Student: The target is flavin reductase: MVTPAELRKACAAFGTGVTVVTTREADRDYGMTVNAFLSLSLDPPLIGICIGLRARMLTRIQATGRFAVSVLSDDMADLAWHFAGRGSGATVPAFDDVAGLPIVRGAQAHFVTRLHATIPVGDHLLFVGAVETASRTADNRPLMFHNAAFGALIAPDAKEGAAPLRAVG

The starting nanobody is: QVQLQESGGGLVQPGGSLRLSCAASGTLSSILFIGWYRQAPGKERELVASITVYDTTDYAESVEGRFTISRDNVKNTLYLQMNSLKPEDTAMYYCRDLVRGSWGQGTQVTVSS

Co-folded model of the target and the binder:
Amino acid sequence: MVTPAELRKACAAFGTGVTVVTTREADRDYGMTVNAFLSLSLDPPLIGICIGLRARMLTRIQATGRFAVSVLSDDMADLAWHFAGRGSGATVPAFDDVAGLPIVRGAQAHFVTRLHATIPVGDHLLFVGAVETASRTADNRPLMFHNAAFGALIAPDAKEGAAPLRAVG
Amino acid sequence: QVQLQESGGGLVQPGGSLRLSCAASGTLSSILFIGWYRQAPGKERELVASITVYDTTDYAESVEGRFTISRDNVKNTLYLQMNSLKPEDTAMYYCRDLVRGSWGQGTQVTVSS
């Protein structure tokens, strides 16, 4: 059987984007950095986020029945560390209000959802969100995560370059 | 499959305490995410406390510091210890499997002077 360490090492080779998942309860905003993001369905429009069973964010999403996802730009690594619980303490997040939920200002894209389903997947829950609003900027500078480090996408060449795959959504 | 049954409600004076119990018909440790909701008359049900299989707990702001959720996997019972009770805590209290969505029948808590 594969060990947790072996699995983490293999998974780290798979480069991802980076998101901040948010929700709002009364006048308080909650956020958590997540790279386990899935585009799941176009019709109905569904996305998914996987959150570990040790995270307090589980309760906040369940209590509100809603969550938003902000796809981070490559200049936002400090924000990503902040919402991963590893920030320096100097980061001051800036949010816009979109349909009643906080969205990271300057994000590459965002999704505002209502909770559609909660699916157990081992030591995580997959929260499936029915997308009510989605938007994307023209800027193509996503924050990347690979080998436990944040990085930037090398700009794609014209039709002959190794253009990165883009999230469906 | 797993059925939940609440008990321990009652009438209590402000400032008093109660401990609610939620008995699971199956193995409580197989329930990954479980919590307590309450519903006051004329209001919607609200999640007041939750606990995961890894004992990560969280609370609604209105009850934090006063309520404590816990579980006993040997007795297959989820608990809600409610201290410093206020009239605003008067509600029907339900336990719920937050993944599967199943509910108990509820137990009434009434806080009155």

Tutor: All the structures and binding effects we discuss are computed predictions, not laboratory measurements.

Student: Numbering each chain sequentially, the binder's Phe33 in CDR1 rests against target Leu58, Thr59, Gln62 and Leu125. What does Phe33→His mean for target engagement?

Tutor: Probably weaker engagement. No reliable bound arrangement emerges, so the new contacts are unknown. Histidine is smaller and more polar, which may suit the two leucines poorly. The starting nanobody remains our working design.

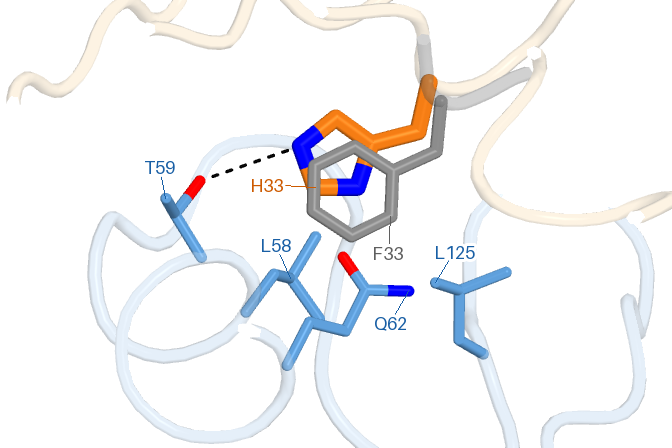
Phe33→His, with the old side chain gray, the new one orange, and target Leu58, Thr59, Gln62 and Leu125 blue. Dashes in these pictures mark polar contacts in a single prediction; the text counts only contacts that most of the models share.

Student: Tyr54 in CDR2 lies against target Leu53, Arg54 and Asp123. Can I order Tyr54→Asn without worrying about losing binding?

Tutor: No, predicted binding drops sharply, and the binder's placement becomes uncertain. A short, polar asparagine probably cannot cover the surface that the ring covers.

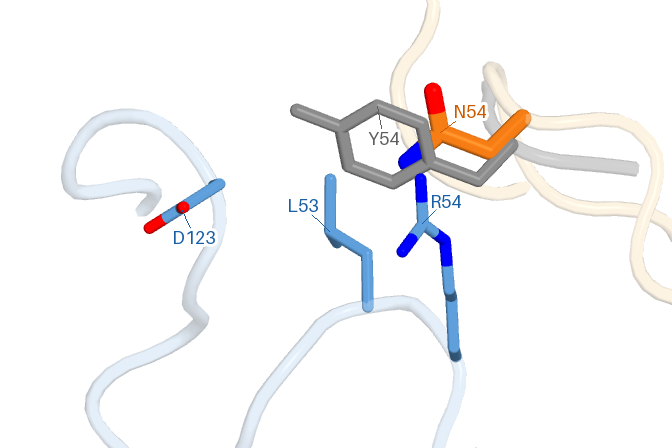
Tyr54→Asn beside target Leu53, Arg54 and Asp123.

Student: Thr52 in CDR2 touches target Leu53 and hydrogen-bonds to its backbone. Is Thr52→Ile worse at binding than the working design?

Tutor: Yes, it is predicted to be far worse, with no dependable pose. Isoleucine is bulkier and has no hydroxyl, so losing that hydrogen bond is a plausible cause.

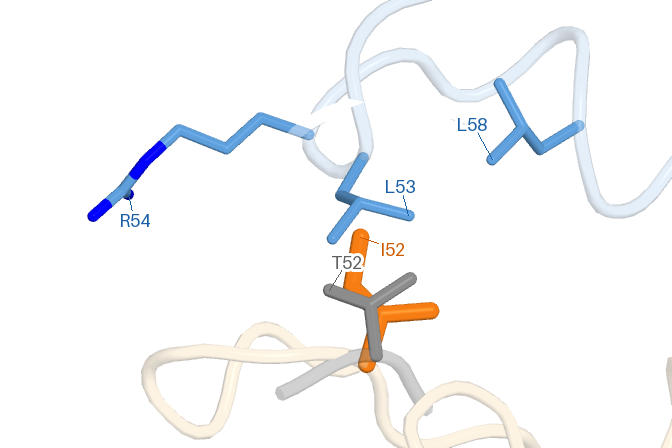
Thr52→Ile near target Leu53, Arg54 and Leu58.

Student: Thr56 in CDR2 contacts target Arg54 and hydrogen-bonds to its backbone, while Leu98 in CDR3 meets target Gln62. Say what Thr56→Asp with Leu98→Ile does to the interaction.

Tutor: It greatly loosens the modelled interaction, leaving the contacts unresolved. Aspartate may sit badly against the backbone, or isoleucine's branching may spoil the fit; I cannot separate the two.

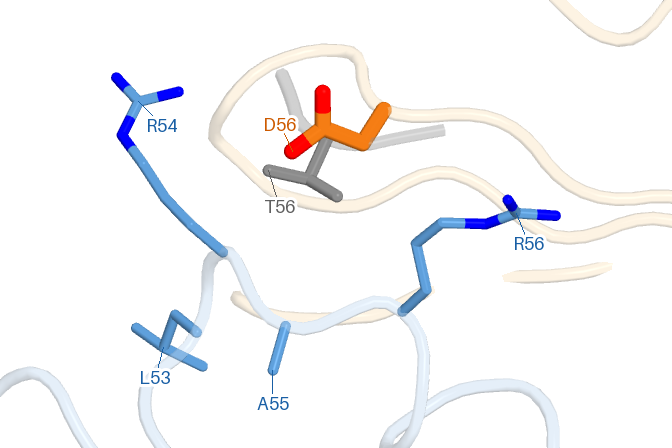
Thr56→Asp alongside target Leu53, Arg54, Ala55 and Arg56.

Student: Back to the binder's Phe33, beside target Leu58 and Leu125. Is Phe33→Tyr going to bind worse?

Tutor: Yes, far worse in the prediction, which settles on no clear pose. Tyrosine adds only a hydroxyl, suggesting that this patch tolerates little extra length or polarity.

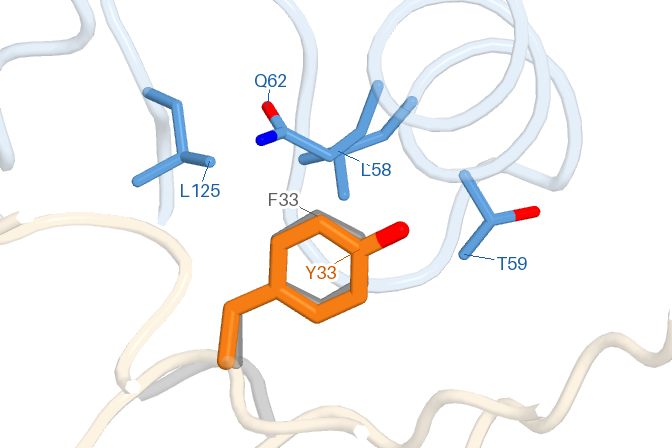
Phe33→Tyr among target Leu58, Thr59, Gln62 and Leu125.

Student: If Phe33→Tyr went in at that patch together with Leu98→Asp, replacing the leucine against target Gln62, would the complex be more or less stable?

Tutor: Much less stable, by prediction, and its geometry is uncertain. The tyrosine alone already does comparable harm, so this says little about the aspartate.

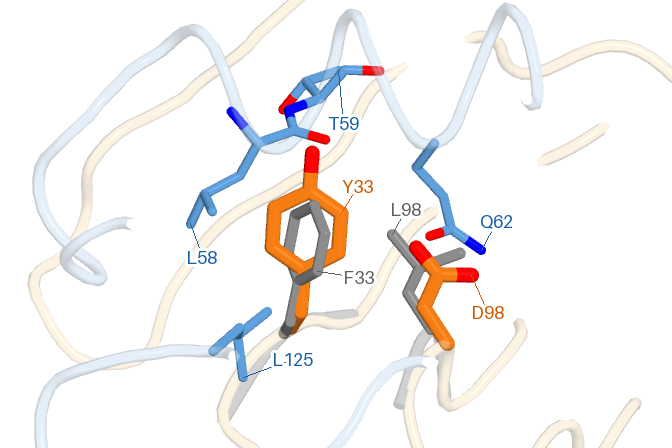
Phe33→Tyr and Leu98→Asp laid onto the working design's pose, with target Leu58, Thr59, Gln62 and Leu125.

Student: The binder's Thr52 and Thr56 hydrogen-bond to the target backbone at Leu53 and Arg54. Predict the consequence of Thr52→Ile plus Thr56→Val.

Tutor: Probably much weaker engagement, without a trustworthy pose. Neither replacement side chain can form those bonds. Since Thr52→Ile is damaging alone, valine's share is unknown.

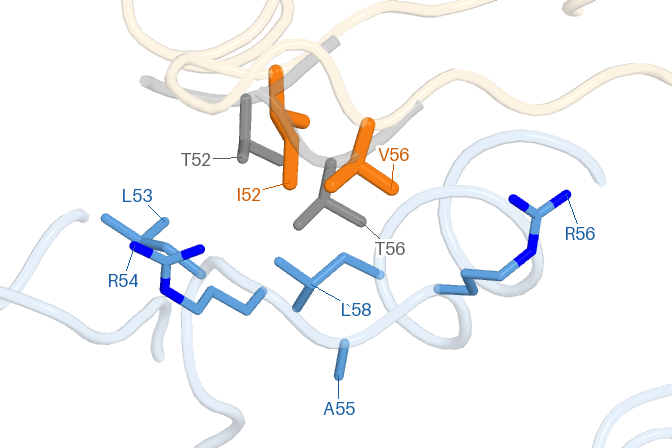
Thr52→Ile and Thr56→Val by target Leu53, Arg54, Ala55, Arg56 and Leu58.

Student: Can I safely order Thr56→Trp alone, replacing that backbone partner of target Arg54?

Tutor: No, binding is expected to fall steeply, and the new contacts cannot be assigned. Tryptophan removes the hydroxyl and may be too large to lie against this target loop.

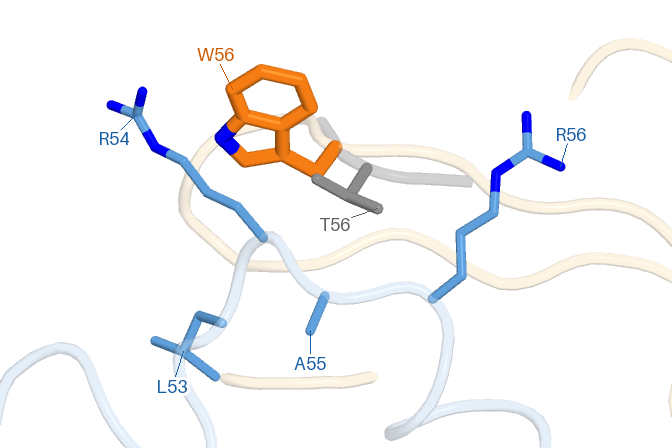
Thr56→Trp next to target Leu53, Arg54, Ala55 and Arg56.

Student: Leu32 in CDR1 touches target Leu53 and Pro120, and the binder's Tyr54 covers target Leu53, Arg54 and Asp123. Is Leu32→Trp with Tyr54→Trp worse than the working design?

Tutor: Yes, computed binding is far worse, with no convincing placement. Two bulky rings might crowd target Leu53, though either mutation could be responsible.

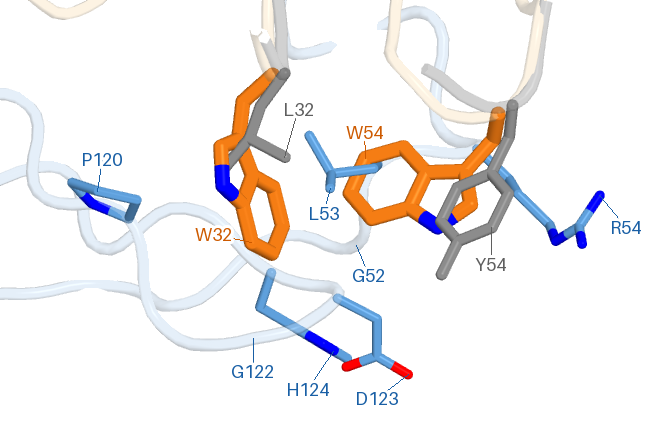
Leu32→Trp and Tyr54→Trp overlaid on the working design's pose, near target Leu53, Arg54, Pro120 and Asp123.

Student: Ser50 in CDR2 hydrogen-bonds to target Thr59, and Val99 in CDR3 sits against target Pro120 and Leu125. What do Ser50→Ile and Val99→Asn do to the interaction?

Tutor: They are predicted to loosen it greatly, leaving no well-defined complex. One removes a hydrogen-bonding group and the other brings an amide to a nonpolar patch, so both could contribute.

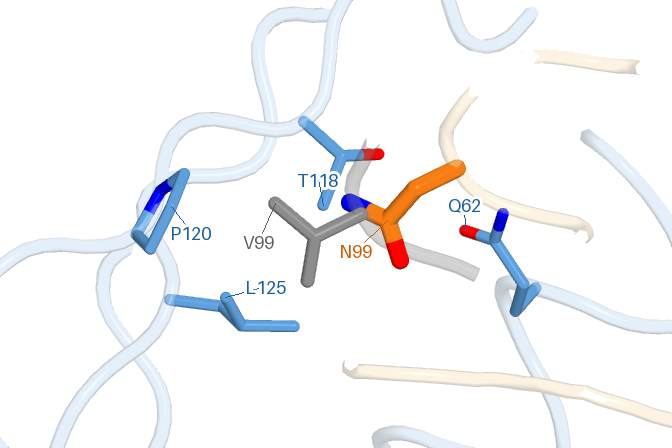
Val99→Asn with target Gln62, Thr118, Pro120 and Leu125.

Student: Is Ser50→Thr, at that same contact with target Thr59, going to bind worse?

Tutor: No, it is predicted to bind far better, and becomes the working design. Thr50 keeps both the hydrogen bond and the packing with target Thr59, while the binder's Phe33 loses its contact there. The added methyl may fill space or steady the hydroxyl, but the contacts alone do not explain so large a gain.

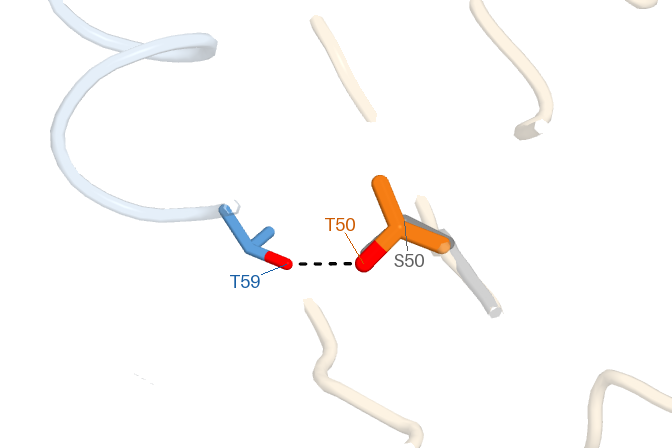
Ser50→Thr beside target Thr59.

Student: The binder's Tyr54 still meets target Leu53, Arg54 and Asp123. Asp58 in CDR2 touches target Arg56 and Thr59 and forms a salt bridge with Arg60. With Tyr54→Leu and Asp58→Gly, would the complex be more or less stable?

Tutor: More stable, the prediction says, so both join Thr50 in the working design. Leu54 retains target Leu53 and Arg54, while Gly58 only grazes target Thr59 and Arg60. Framework Tyr37 gains a hydrogen bond to target Gln62, and the binder's Thr56 gains one to the backbone of target Leu53. The binder's Leu32 and Val99 lose target Leu53 and Leu125, respectively. Smaller side chains may let the binder settle differently, though neither mutation can take sole credit.

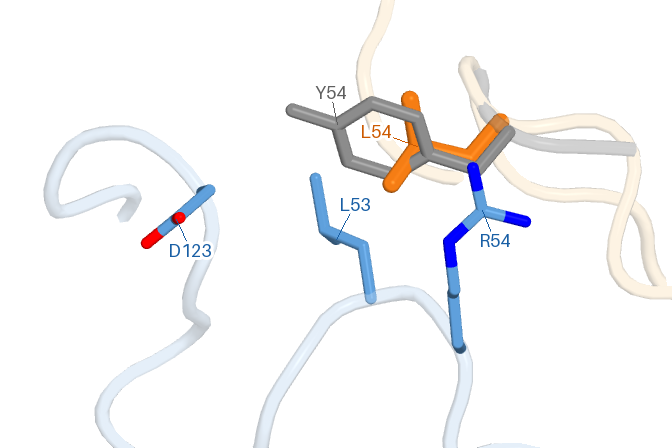
Tyr54→Leu near target Leu53, Arg54 and Asp123.

Student: The binder's Thr50 hydrogen-bonds to target Thr59, and Arg96 in CDR3 just brushes target Gln62. Predict the consequence of Thr50→Arg with Arg96→Gln.

Tutor: Probably much weaker engagement, with no reliable pose. A long arginine may not fit where threonine meets the target helix, and target Arg56 and Arg60 could repel it. The glutamine's effect is not isolated.

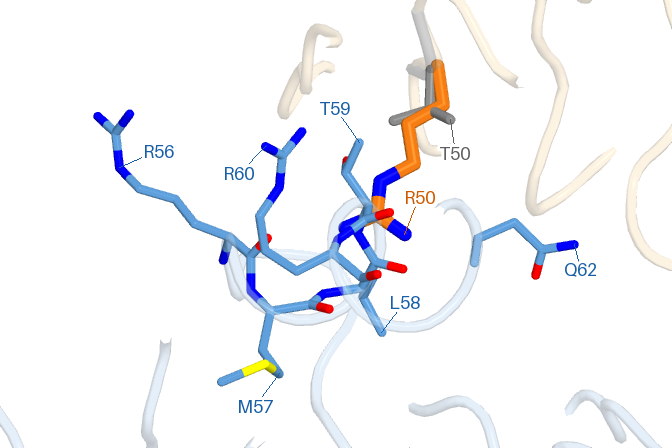
Thr50→Arg placed on the working design's pose, with target Arg56, Thr59, Arg60 and Gln62.

Student: Val53 in CDR2 scarcely reaches target Leu53, while its neighbor Leu54 lies against target Leu53 and Arg54. Can I order Val53→Ile with Leu54→Ser without losing binding?

Tutor: No, expect a large drop. Ile53 remains peripheral, Ser54 only skims those two target residues, and the binder's Thr56 loses its bond to the target backbone. Losing leucine's nonpolar surface is a likely cause, though isoleucine may contribute.

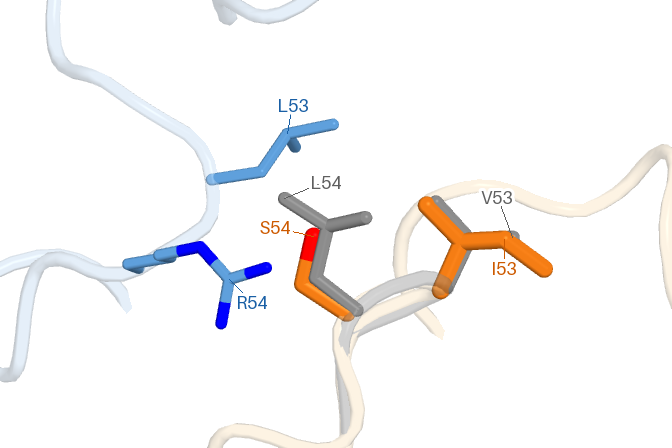
Val53→Ile and Leu54→Ser beside target Leu53 and Arg54.

Student: Suppose Val53→Ile comes instead with Gly58→Asp, replacing the glycine that grazes target Thr59 and Arg60. Is that worse than the working design?

Tutor: Yes, predicted binding is far worse. Ile53 still hardly makes contact. Asp58 forms salt bridges with target Arg56 and Arg60, but the binder's Tyr37 and Thr56 lose their hydrogen bonds, and its Leu98 leaves target Gln62. Aspartate may hold the binder in a less favorable position. However, both this design and the previous one carry Ile53, which could also be at fault.

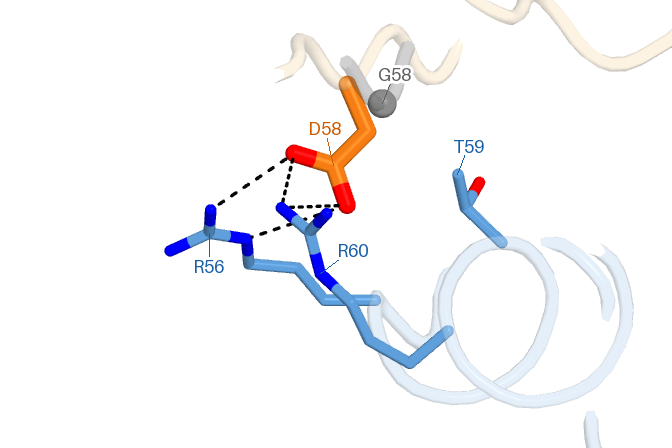
Gly58→Asp with target Arg56, Thr59 and Arg60.

Student: Tyr59 in CDR2 hydrogen-bonds through its backbone to target Arg60. Say what Tyr59→Gln does to the interaction.

Tutor: It tightens the modelled interaction and is kept. Gln59 preserves the backbone bond, and framework Glu61 gains packing and a backbone hydrogen bond with target Glu25, although this brings like charges close. Replacing the ring may let this stretch approach the target more closely.

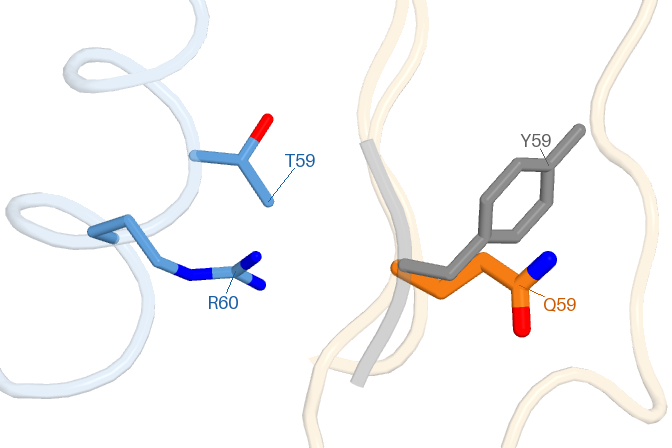
Tyr59→Gln near target Thr59 and Arg60.

Student: Which design is best overall?

Tutor: The one carrying Ser50→Thr, Tyr54→Leu, Asp58→Gly and Tyr59→Gln, which has a confidently modelled interface and far better predicted binding than the start: QVQLQESGGGLVQPGGSLRLSCAASGTLSSILFIGWYRQAPGKERELVATITVLDTTGQAESVEGRFTISRDNVKNTLYLQMNSLKPEDTAMYYCRDLVRGSWGQGTQVTVSS

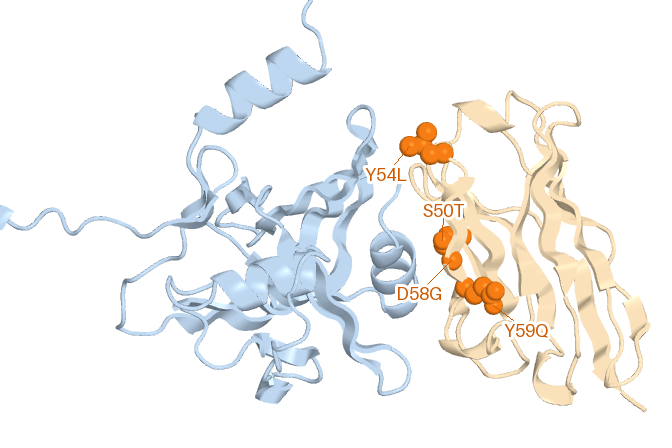
The final complex, with the target pale blue, the binder pale orange and side chains that differ from the start as orange spheres.

Student: So what does this target want from a binder?

Tutor: The predictions favor small hydroxyl-bearing side chains in CDR2: Thr50 bonding to target Thr59, and Thr52 and Thr56 to the backbone of target Leu53. They favor nonpolar packing too, with Phe33 on target Leu58 and Leu125, and Leu54 on target Leu53 and Arg54. That leucine comes paired with glycine at binder position 58, and glutamine is preferred to tyrosine at 59.

Around these, the binder's Tyr37, Leu47 and Leu98 meet target Gln62, and its Leu32 and Val99 cover target Pro120. Its Glu61 forms a salt bridge with target Arg28 and a hydrogen bond with target Tyr30.

On the binder, the predictions argue against polar rings at 33, small polar residues at 54, and trading the threonines for bulkier side chains without a hydroxyl. They also caution against judging a design by its salt bridges when contacts elsewhere are lost.